# Side-chain requirements of a minibinder for an AsnC family regulator

A site built from both helix and strand asks a binder to cover nonpolar side chains while accommodating the backbone groups, hydroxyls and charges among them. The target here, an AsnC family transcriptional regulator from Umboniibacter, posed this problem to a 63-residue minibinder. All structures and binding outcomes were computational predictions, not measurements.

Target sequence: MSALDAVDGKILKLLGGDGRMTNKQLAAELGVAPSTALERVKRLEQSGVITGYRCEVDPHKLGAHLQVLVSILLNHHTRDSVMSFLSFLNDHEEVLTSFHTGGDYDVVAHVALADTSQLREWIFDTLTNHPEVKGVQTAVVFG

Starting binder sequence: SFYLRITEEEMERIDENFREIFRQLRRELERVEGDEEKQERIRQLRNILMNVQSQIGEAYDAQ

Co-folded model of the target and the binder:
């Protein structure tokens, strides 16, 4: 990856703060022509420095009032087994994000749930009842 | 900031919900007596939920 210059860095900071910023606004903030800003953003996207755009959503506003980090130990630690399990987790809307991790666990997932009743059901159906899950540790997210 | 602040009323409701959940899990363990694999899965679920209950209680006490 080529080194980013100061203009590229400012683009990433501005878009990181407001991904819906128009090209006109971005160019004005950068002090460049709109065509220059457009070309720079396109290059950052095509090179994979910008991997995508997404909206930030407050789970509480959607009725998901309980967030948990779950650390998951699997019976099989091969790359294929872990990647298969990550794919399985990512098919669940309750999973905001997940990671293959080092340390005492194989996977960490950030999960948003409506309440304690859904927590019970989701953990049982998704984790403790899963043949590949050996252990689960939880941490409630407070902020 | 997205920081959970738990009222006394909410804490009482959460405690009541966990008591009902644990009551249901105890009954389920009795229903599946003799099925060691199912009993182990339910015990794991219980332990996970006990840890969540404990963490919420600690956060409430620290407010």
């Amino acid at each position: 990856m080529s080194a980013l210059d100061a203009v590229d860095g400012k683009i990433l900071k501005l878009l990181g703060g407001d991904g819906r910023m128009t090209n006109k606004q971005l160019a004005a903030e950068l002090g460049v022509a709109p065509s220059t800003a457009l070309e720079r953003v396109k290059r950052l996207e095509q090179s994979g420095v910008i991997t995508g755009y997404r909206c930030e959503v407050d789970p509480h506003k959607l009725g998901a009032h309980l967030q948990v980090l779950v650390s998951i130990l699997l019976n099989h630690h091969t790359r294929d087994s872990v990647m298969s399990f990550l794919s399985f987790l990512n098919d669940h809307e309750e999973v905001l994000t997940s990671f293959h991790t080092g340390g005492d666990y194989d996977v960490v997932a950030h999960v948003a749930l409506a309440d304690t009743s859904q927590l019970r059901e989701w953990i049982f159906d998704t984790l403790t009842n899963h043949p590949e899950v050996k252990g689960v540790q939880t941490a409630v997210v407070f902020g | 900031s997205f920081y959970l602040r738990i009222t006394e009323e909410e804490m009482e409701r959460i405690d009541e919900n966990f008591r009902e959940i644990f009551r249901q899990l105890r009954r389920e363990l009795e229903r599946v007596e003799g099925d060691e694999e199912k009993q182990e899965r339910i015990r794991q679920l219980r332990n996970i939920l006990m840890n969540v209950q404990s963490q919420i209680g600690e956060a409430y006490d620290a407010q």

In the starting model, the binder's second helix laid Leu45, Ile48, Leu49, Val52 and Ile56 across a helix and a strand of the target. Its first helix met target Thr116 and Arg120, and its N-terminal loop reached target His60 and Phe142. Every replacement was made in the binder, on the best design so far.

## 1. Phe2 to Ala, Val52 to Gln

Changing Phe2 to Ala and Val52 to Gln gave a large predicted regression from the starting design. Phe2 had rested against target His60, and Val52 against target Leu119 and Val140. The mutant could not be placed reliably, but losing a ring and putting an amide between nonpolar side chains were both plausible costs.

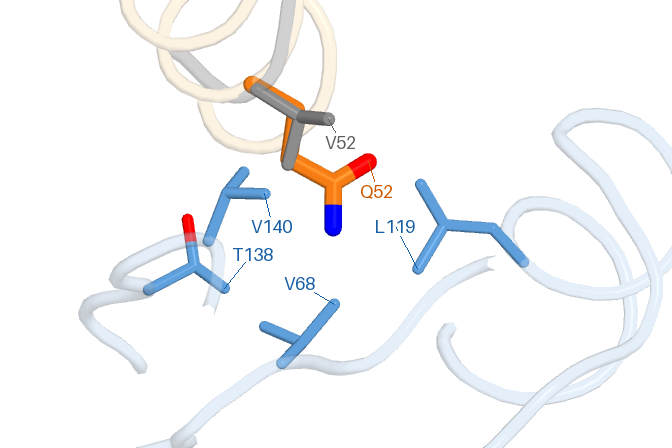
Val52 to Gln is overlaid on the earlier pose, with the old side chain gray, the new one orange, and target Val68, Leu119, Thr138 and Val140 blue. Throughout, dashed lines are the polar contacts of just the one model drawn; the text goes by what most predictions agree on, which may be fewer bonds.

## 2. Leu45 to Tyr, Leu49 to Asp

The result of Leu45 to Tyr with Leu49 to Asp was much poorer predicted binding. Together the leucines had covered Leu119, Arg120, Ile123 and Phe124 of the target helix. No dependable structure emerged, although burying a carboxylate may have cost more than the nearby arginine could repay.

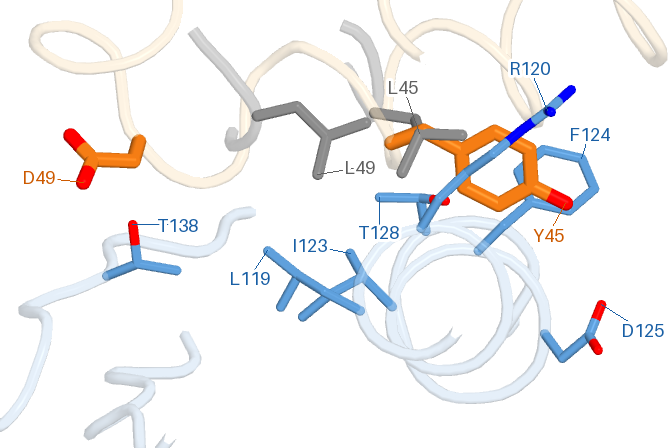
Leu45 to Tyr and Leu49 to Asp are overlaid on the earlier pose near target Leu119, Arg120, Ile123 and Phe124.

## 3. Phe18 to Ser, Leu45 to Lys

The mutant combining Phe18 to Ser and Leu45 to Lys was predicted to bind far more weakly than the start. Its binding geometry was uncertain. Serine presumably withdrew the cover that Phe18 gave target Thr116, while lysine would have brought charge toward target Ile123 and Phe124.

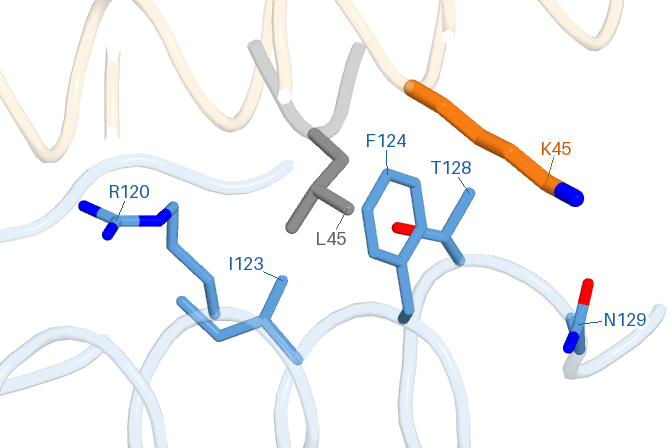
Leu45 to Lys is shown with target Arg120, Ile123 and Phe124.

## 4. Phe18 to Ile, Ala59 to Gly

Upon changing Phe18 to Ile and Ala59 to Gly, the complex was predicted to form much less readily. The original residues had touched target Thr116 and Phe142, respectively, and the new contacts could not be assigned. Isoleucine may have been a poor substitute for the ring, or glycine may have loosened the second helix.

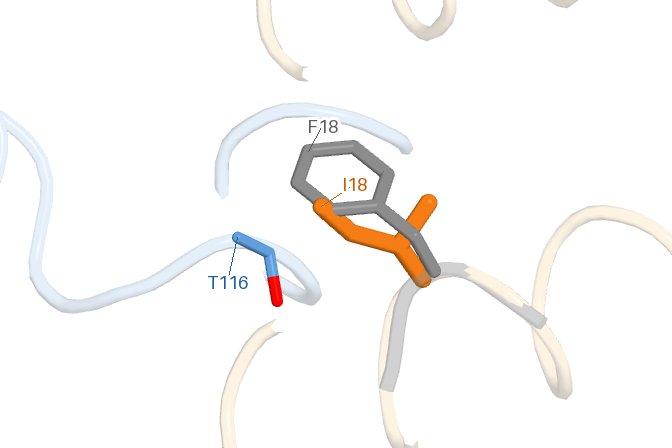
Phe18 to Ile is overlaid on the earlier pose beside target Thr116.

## 5. Arg41 to Tyr, Leu49 to Glu

Arg41 to Tyr with Leu49 to Glu fared far worse than the start in the predictions. Arg41, in the second helix, had hydrogen-bonded to the backbone of target Thr128. Loss of that bond and a charge beside target Leu119 were possible causes, though there was no trustworthy structure to check.

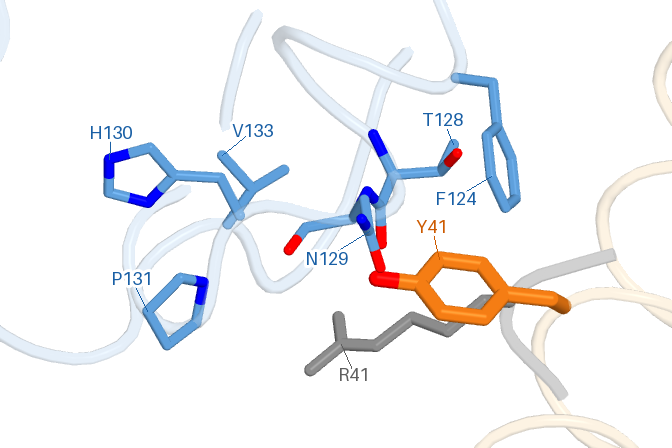
Arg41 to Tyr is overlaid on the earlier pose near target Thr128 and Asn129.

## 6. Leu45 to Ile, Ala59 to Leu

For Leu45 to Ile with Ala59 to Leu, predicted binding was much lower. The model settled on no convincing arrangement. Both replacements were nonpolar, which suggested a problem of shape: isoleucine branches closer to the backbone, and leucine may have crowded target Phe142 where alanine had fitted.

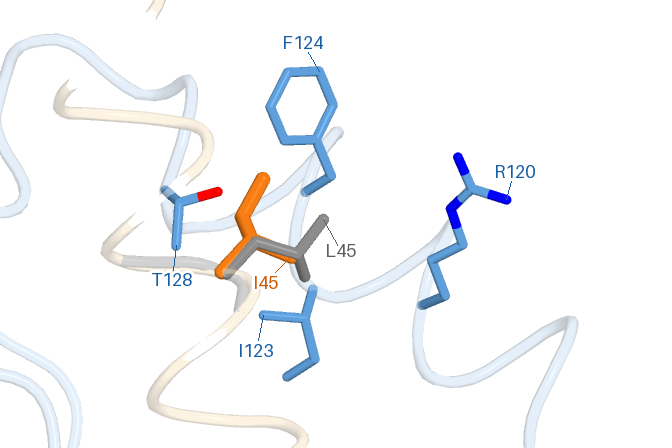
Leu45 to Ile is overlaid on the earlier pose near target Arg120, Ile123 and Phe124.

## 7. Phe2 to Leu, Gln24 to Leu

Phe2 to Leu with Gln24 to Leu produced a large regression in predicted binding. The mutant's position was unresolved, but leucine could not have kept the hydrogen bond from Gln24, in the first helix, to target Arg120. Removing the ring beside target His60 may also have mattered.

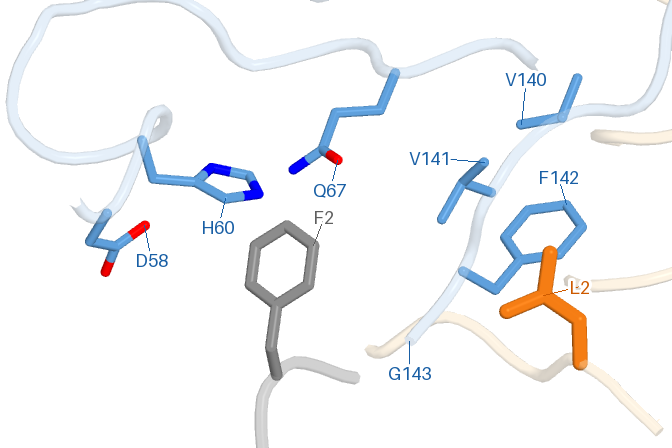
Phe2 to Leu is overlaid on the earlier pose near target His60 and Phe142.

## 8. Leu49 to Gln, Val52 to Tyr

Leu49 to Gln and Val52 to Tyr together resulted in much poorer computed binding. Both original side chains had lain against target Leu119. Added polarity and bulk probably disrupted this patch, although the complex was too uncertain to show how.

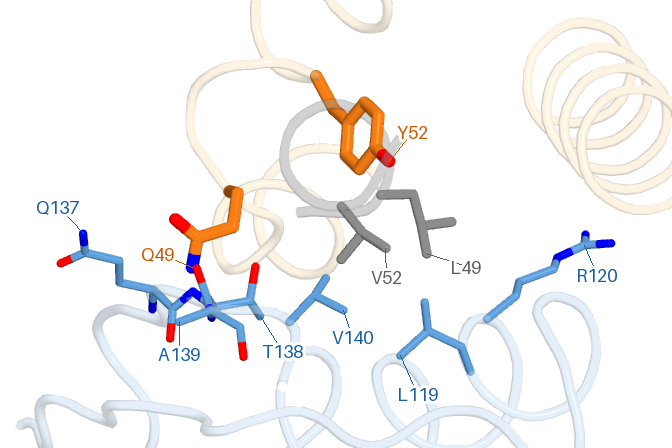
Val52 to Tyr and Leu49 to Gln are overlaid on the earlier pose near target Leu119, Arg120 and Val140.

## 9. Gln44 to Met, Val52 to Ile

The mutant carrying Gln44 to Met and Val52 to Ile was predicted to bind more tightly than the start. Met44 kept glutamine's contact with target Thr128 and reached Gly135 and Val136 on the target strand. Ile52 retained target Leu119 and Val140 and added Thr138, while binder Leu45 exchanged target Arg120 for Thr128.

Both replacements appeared to extend the second helix's nonpolar cover of the strand, though their contributions could not be separated. Both were carried forward.

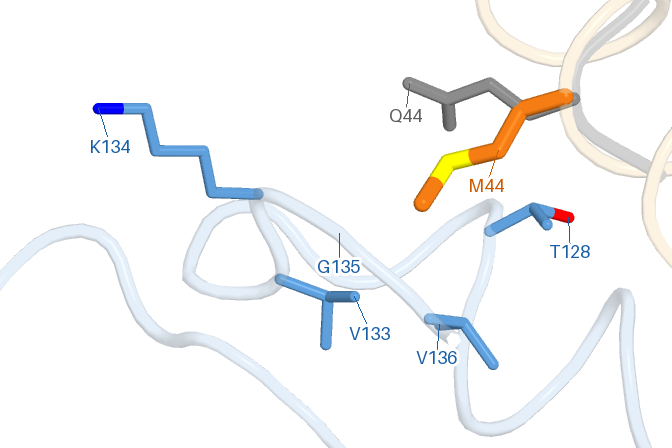
Gln44 to Met is shown with target Thr128, Gly135 and Val136.

## 10. Leu45 to Phe, Leu49 to Gln

With Leu45 to Phe and Leu49 to Gln, the complex was expected to form less readily than with the best design so far. Phe45 added contact with target Arg120, but Gln49 lost target Leu119. Elsewhere, binder Ile21, Gln24 and Met44 lost their respective interactions with target Thr116, Arg120 and Val136. New hydrogen bonds from binder Tyr3 and Arg41 apparently did not compensate.

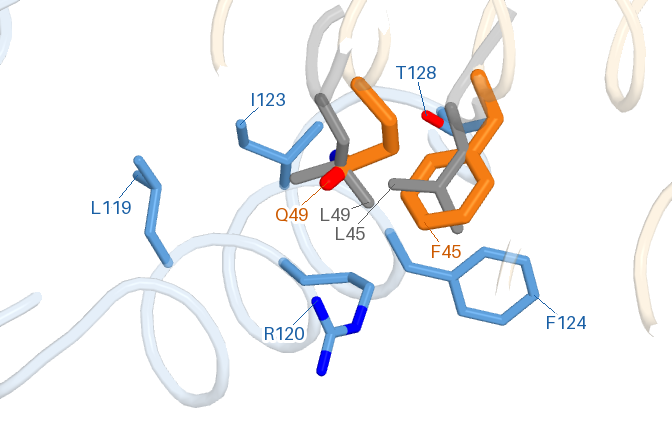
Leu45 to Phe and Leu49 to Gln are shown with target Leu119, Arg120 and Phe124.

## 11. Ile14 to Glu, Asn51 to Phe

Ile14 to Glu with Asn51 to Phe was computed to be far worse than the best design so far. Position 14, in the first helix, only grazed target Thr116 before and after. In the second helix, Phe51 traded a hydrogen bond to target Thr138 for packing against it. These modest changes did not explain so large a loss.

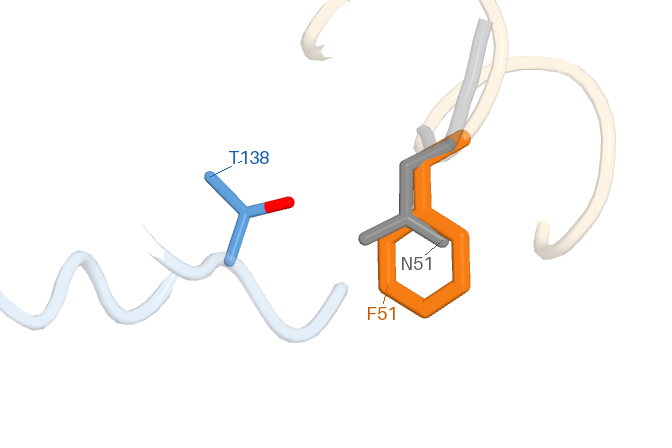
Asn51 to Phe is shown beside target Thr138.

## 12. Arg41 to Lys, Asn51 to Asp

For Arg41 to Lys with Asn51 to Asp, predicted binding was higher. Arg41 had by now been resting on target Thr128 and hydrogen-bonding to target Asn129; lysine kept the bond and shifted its packing to Asn129. Asp51 gave up its predecessor's hydrogen bond to target Thr138, and binder Gln55 gained one there. This rearrangement may have suited the polar groups better. Both replacements were retained.

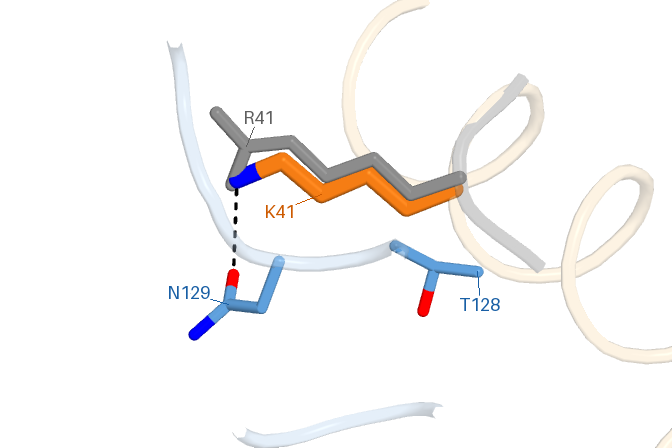
Arg41 to Lys is shown with target Thr128 and Asn129.

## 13. Leu4 to Phe, Met44 to Gln

Leu4 to Phe with Met44 to Gln marked a large predicted regression from the best design so far. Leu4 had lain against target Phe142 and shared a backbone hydrogen bond with it, whereas Phe4 scarcely reached it. Gln44 lost target Gly135 and Val136, and binder Gln55 lost its new bond to target Thr138. This was consistent with a useful role for methionine, without isolating it.

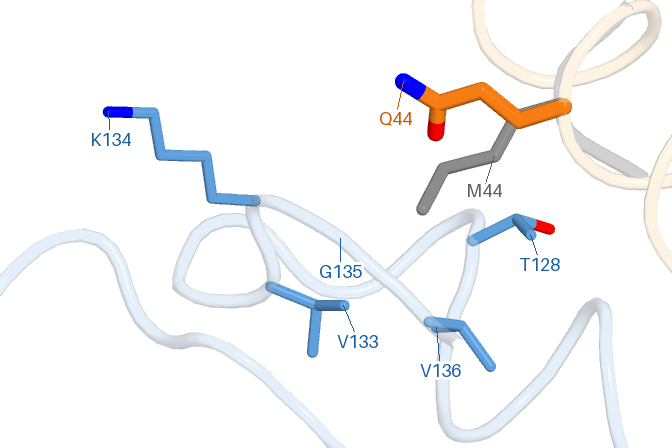
Met44 to Gln is shown with target Thr128, Gly135 and Val136.

## 14. Asn17 to Ser, Gln55 to Leu

The net effect of Asn17 to Ser and Gln55 to Leu was poorer predicted binding. In the first helix, Ser17 replaced packing on target Thr116 with a hydrogen bond. Leu55 touched target Ala139 and Val140 but could not reproduce glutamine's bonds to the Thr138 side chain and the Thr138 and Val140 backbone. Binder Ile52 also lost target Val140. The strand seemed to need a polar partner here.

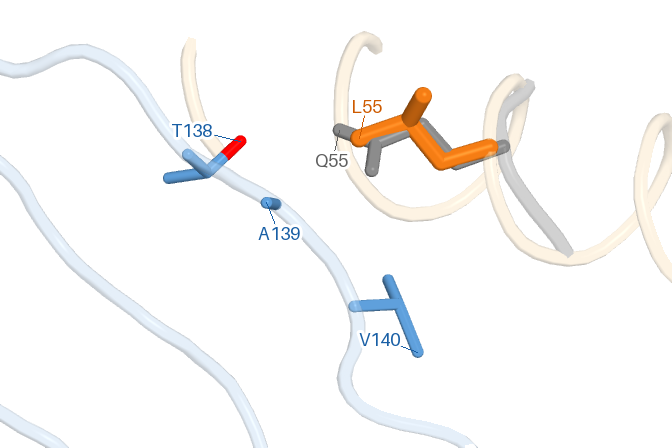
Gln55 to Leu is shown with target Thr138, Ala139 and Val140.

## 15. Tyr3 to Ile, Leu45 to Ala

The mutant with Tyr3 to Ile and Leu45 to Ala was predicted to bind about as well as the best design so far. Loop position 3 stayed marginal to the interface. Ala45 lost target Ile123 but kept Phe124 and Thr128, and binder Lys41 moved from target Asn129 to Thr128. Binder Leu25 and Leu49 gained target Phe124 and Ile123, respectively, perhaps making up for the smaller side chain. Neither replacement was kept.

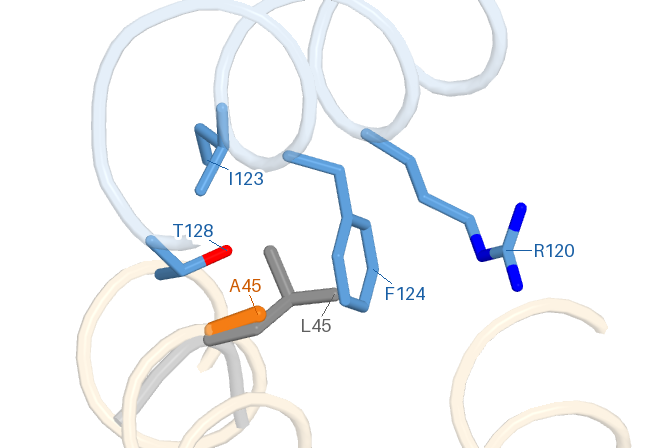
Leu45 to Ala is shown with target Ile123, Phe124 and Thr128.

## 16. Leu45 to Val, Ala59 to Ile

Upon changing Leu45 to Val and Ala59 to Ile, the modelled complex formed far less readily. No reliable geometry was obtained. As in mutant 6, either branching near the backbone at position 45 or extra bulk against target Phe142 could have been responsible.

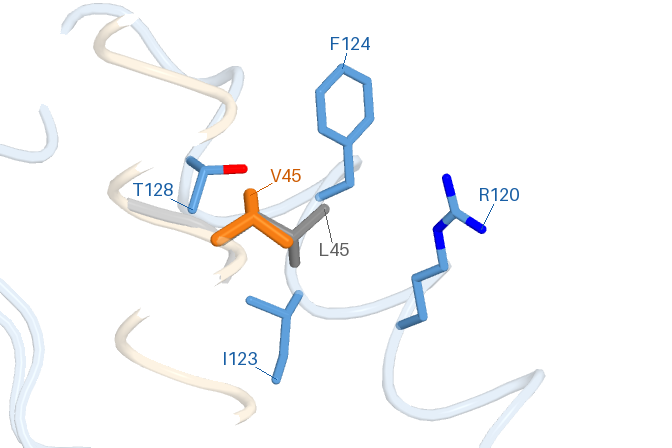
Leu45 to Val is overlaid on the earlier pose near target Ile123, Phe124 and Thr128.

## 17. Leu45 to Asp, Ile52 to Leu

Leu45 to Asp with Ile52 to Leu was predicted to be far worse than the best design so far. Asp45 hydrogen-bonded to target Thr128 but lost Ile123, and Leu52 lost target Val140. Binder Met44 also left the target strand, while binder Ile48 and Leu49 gained target Phe124. A charge against that aromatic ring and reduced strand coverage were both likely penalties.

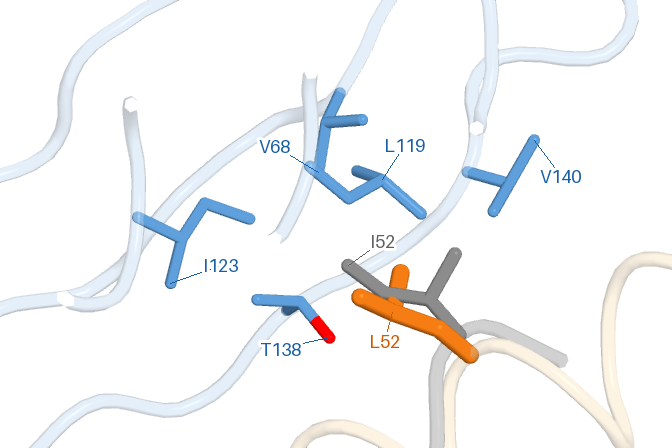
Ile52 to Leu is shown with target Leu119, Thr138 and Val140.

## 18. Tyr3 to Pro, Gln24 to Asp

For Tyr3 to Pro with Gln24 to Asp, computed binding was higher. Tyr3 had only brushed target Phe142 and Gly143, and proline made no lasting contact. Asp24 converted the hydrogen bond with target Arg120 into a salt bridge. Charge pairing was the more evident explanation, although proline might have helped by stiffening the loop. Both replacements were carried forward.

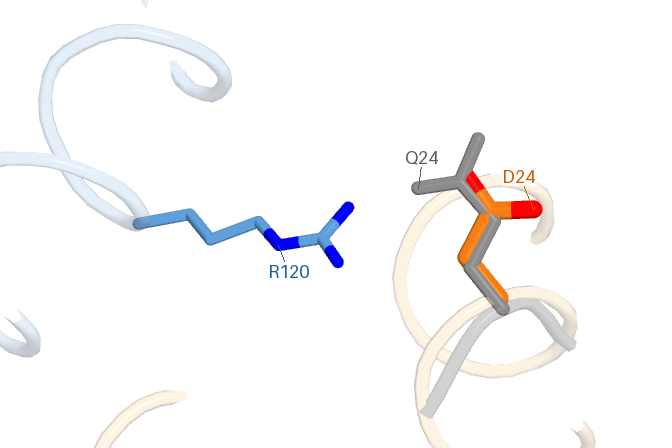
Gln24 to Asp is shown beside target Arg120.

## 19. Leu4 to Trp, Leu45 to Tyr

Leu4 to Trp with Leu45 to Tyr was a predicted regression from the best design so far. Leu4 had only skimmed target Phe142 in that design, whereas Trp4 lay against target Leu66 and Phe142 and made a backbone hydrogen bond with the latter. Tyr45 added target Arg120 and Thr128, bonding to the arginine's backbone. However, binder Ile21 lost target Thr116 and binder Lys41 lost target Asn129, suggesting that the rings gained contact at the expense of other positions. Neither was kept.

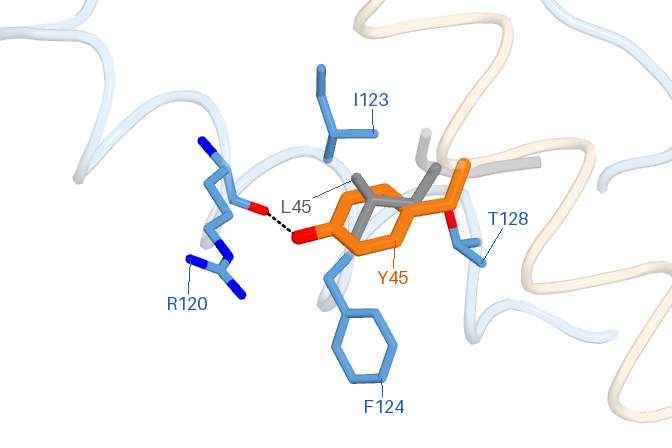
Leu45 to Tyr is shown with target Arg120, Ile123, Phe124 and Thr128.

## The resulting design and the preferences of the site

The best design overall was mutant 18, which had a confidently modelled interface and was predicted to bind far better than the start. It carried Tyr3 to Pro, Gln24 to Asp, Arg41 to Lys, Gln44 to Met, Asn51 to Asp and Val52 to Ile.

Final binder sequence: SFPLRITEEEMERIDENFREIFRDLRRELERVEGDEEKQEKIRMLRNILMDIQSQIGEAYDAQ

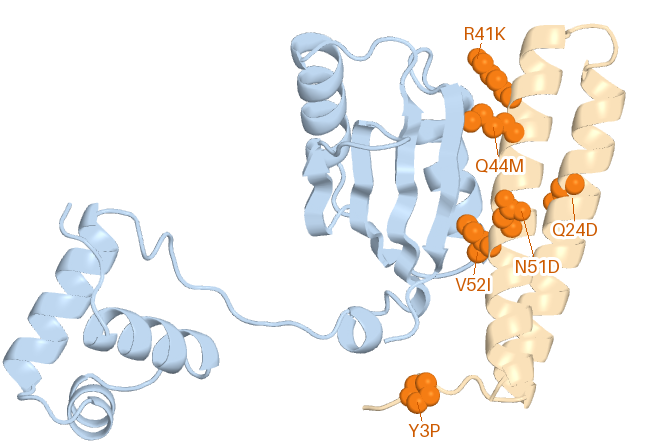
The final complex is shown with the target pale blue, the binder pale orange and the side chains that differ from the start as orange spheres.

Because replacements came in pairs, preferences at single positions remained inferences. The predictions favored an aliphatic face on the binder's second helix: Met44 reaching target Gly135 and Val136, Leu49 on target Leu119, and Ile52 spanning target Leu119, Thr138 and Val140. Binder Ile48 and Ile56 belonged to this face but were never varied. Position 45 suited leucine, although alanine was tolerated in one pairing.

Around this face, the predictions favored matched polar groups: an acid at binder position 24 for target Arg120, lysine at 41 for target Asn129, and glutamine at 55 for the backbone of the target strand. They disfavored mutants that removed the binder's rings at 2 or 18, put polar side chains at 49 or 52, placed charged, aromatic or beta-branched residues at 45, or exchanged Ala59 for glycine or something bulkier.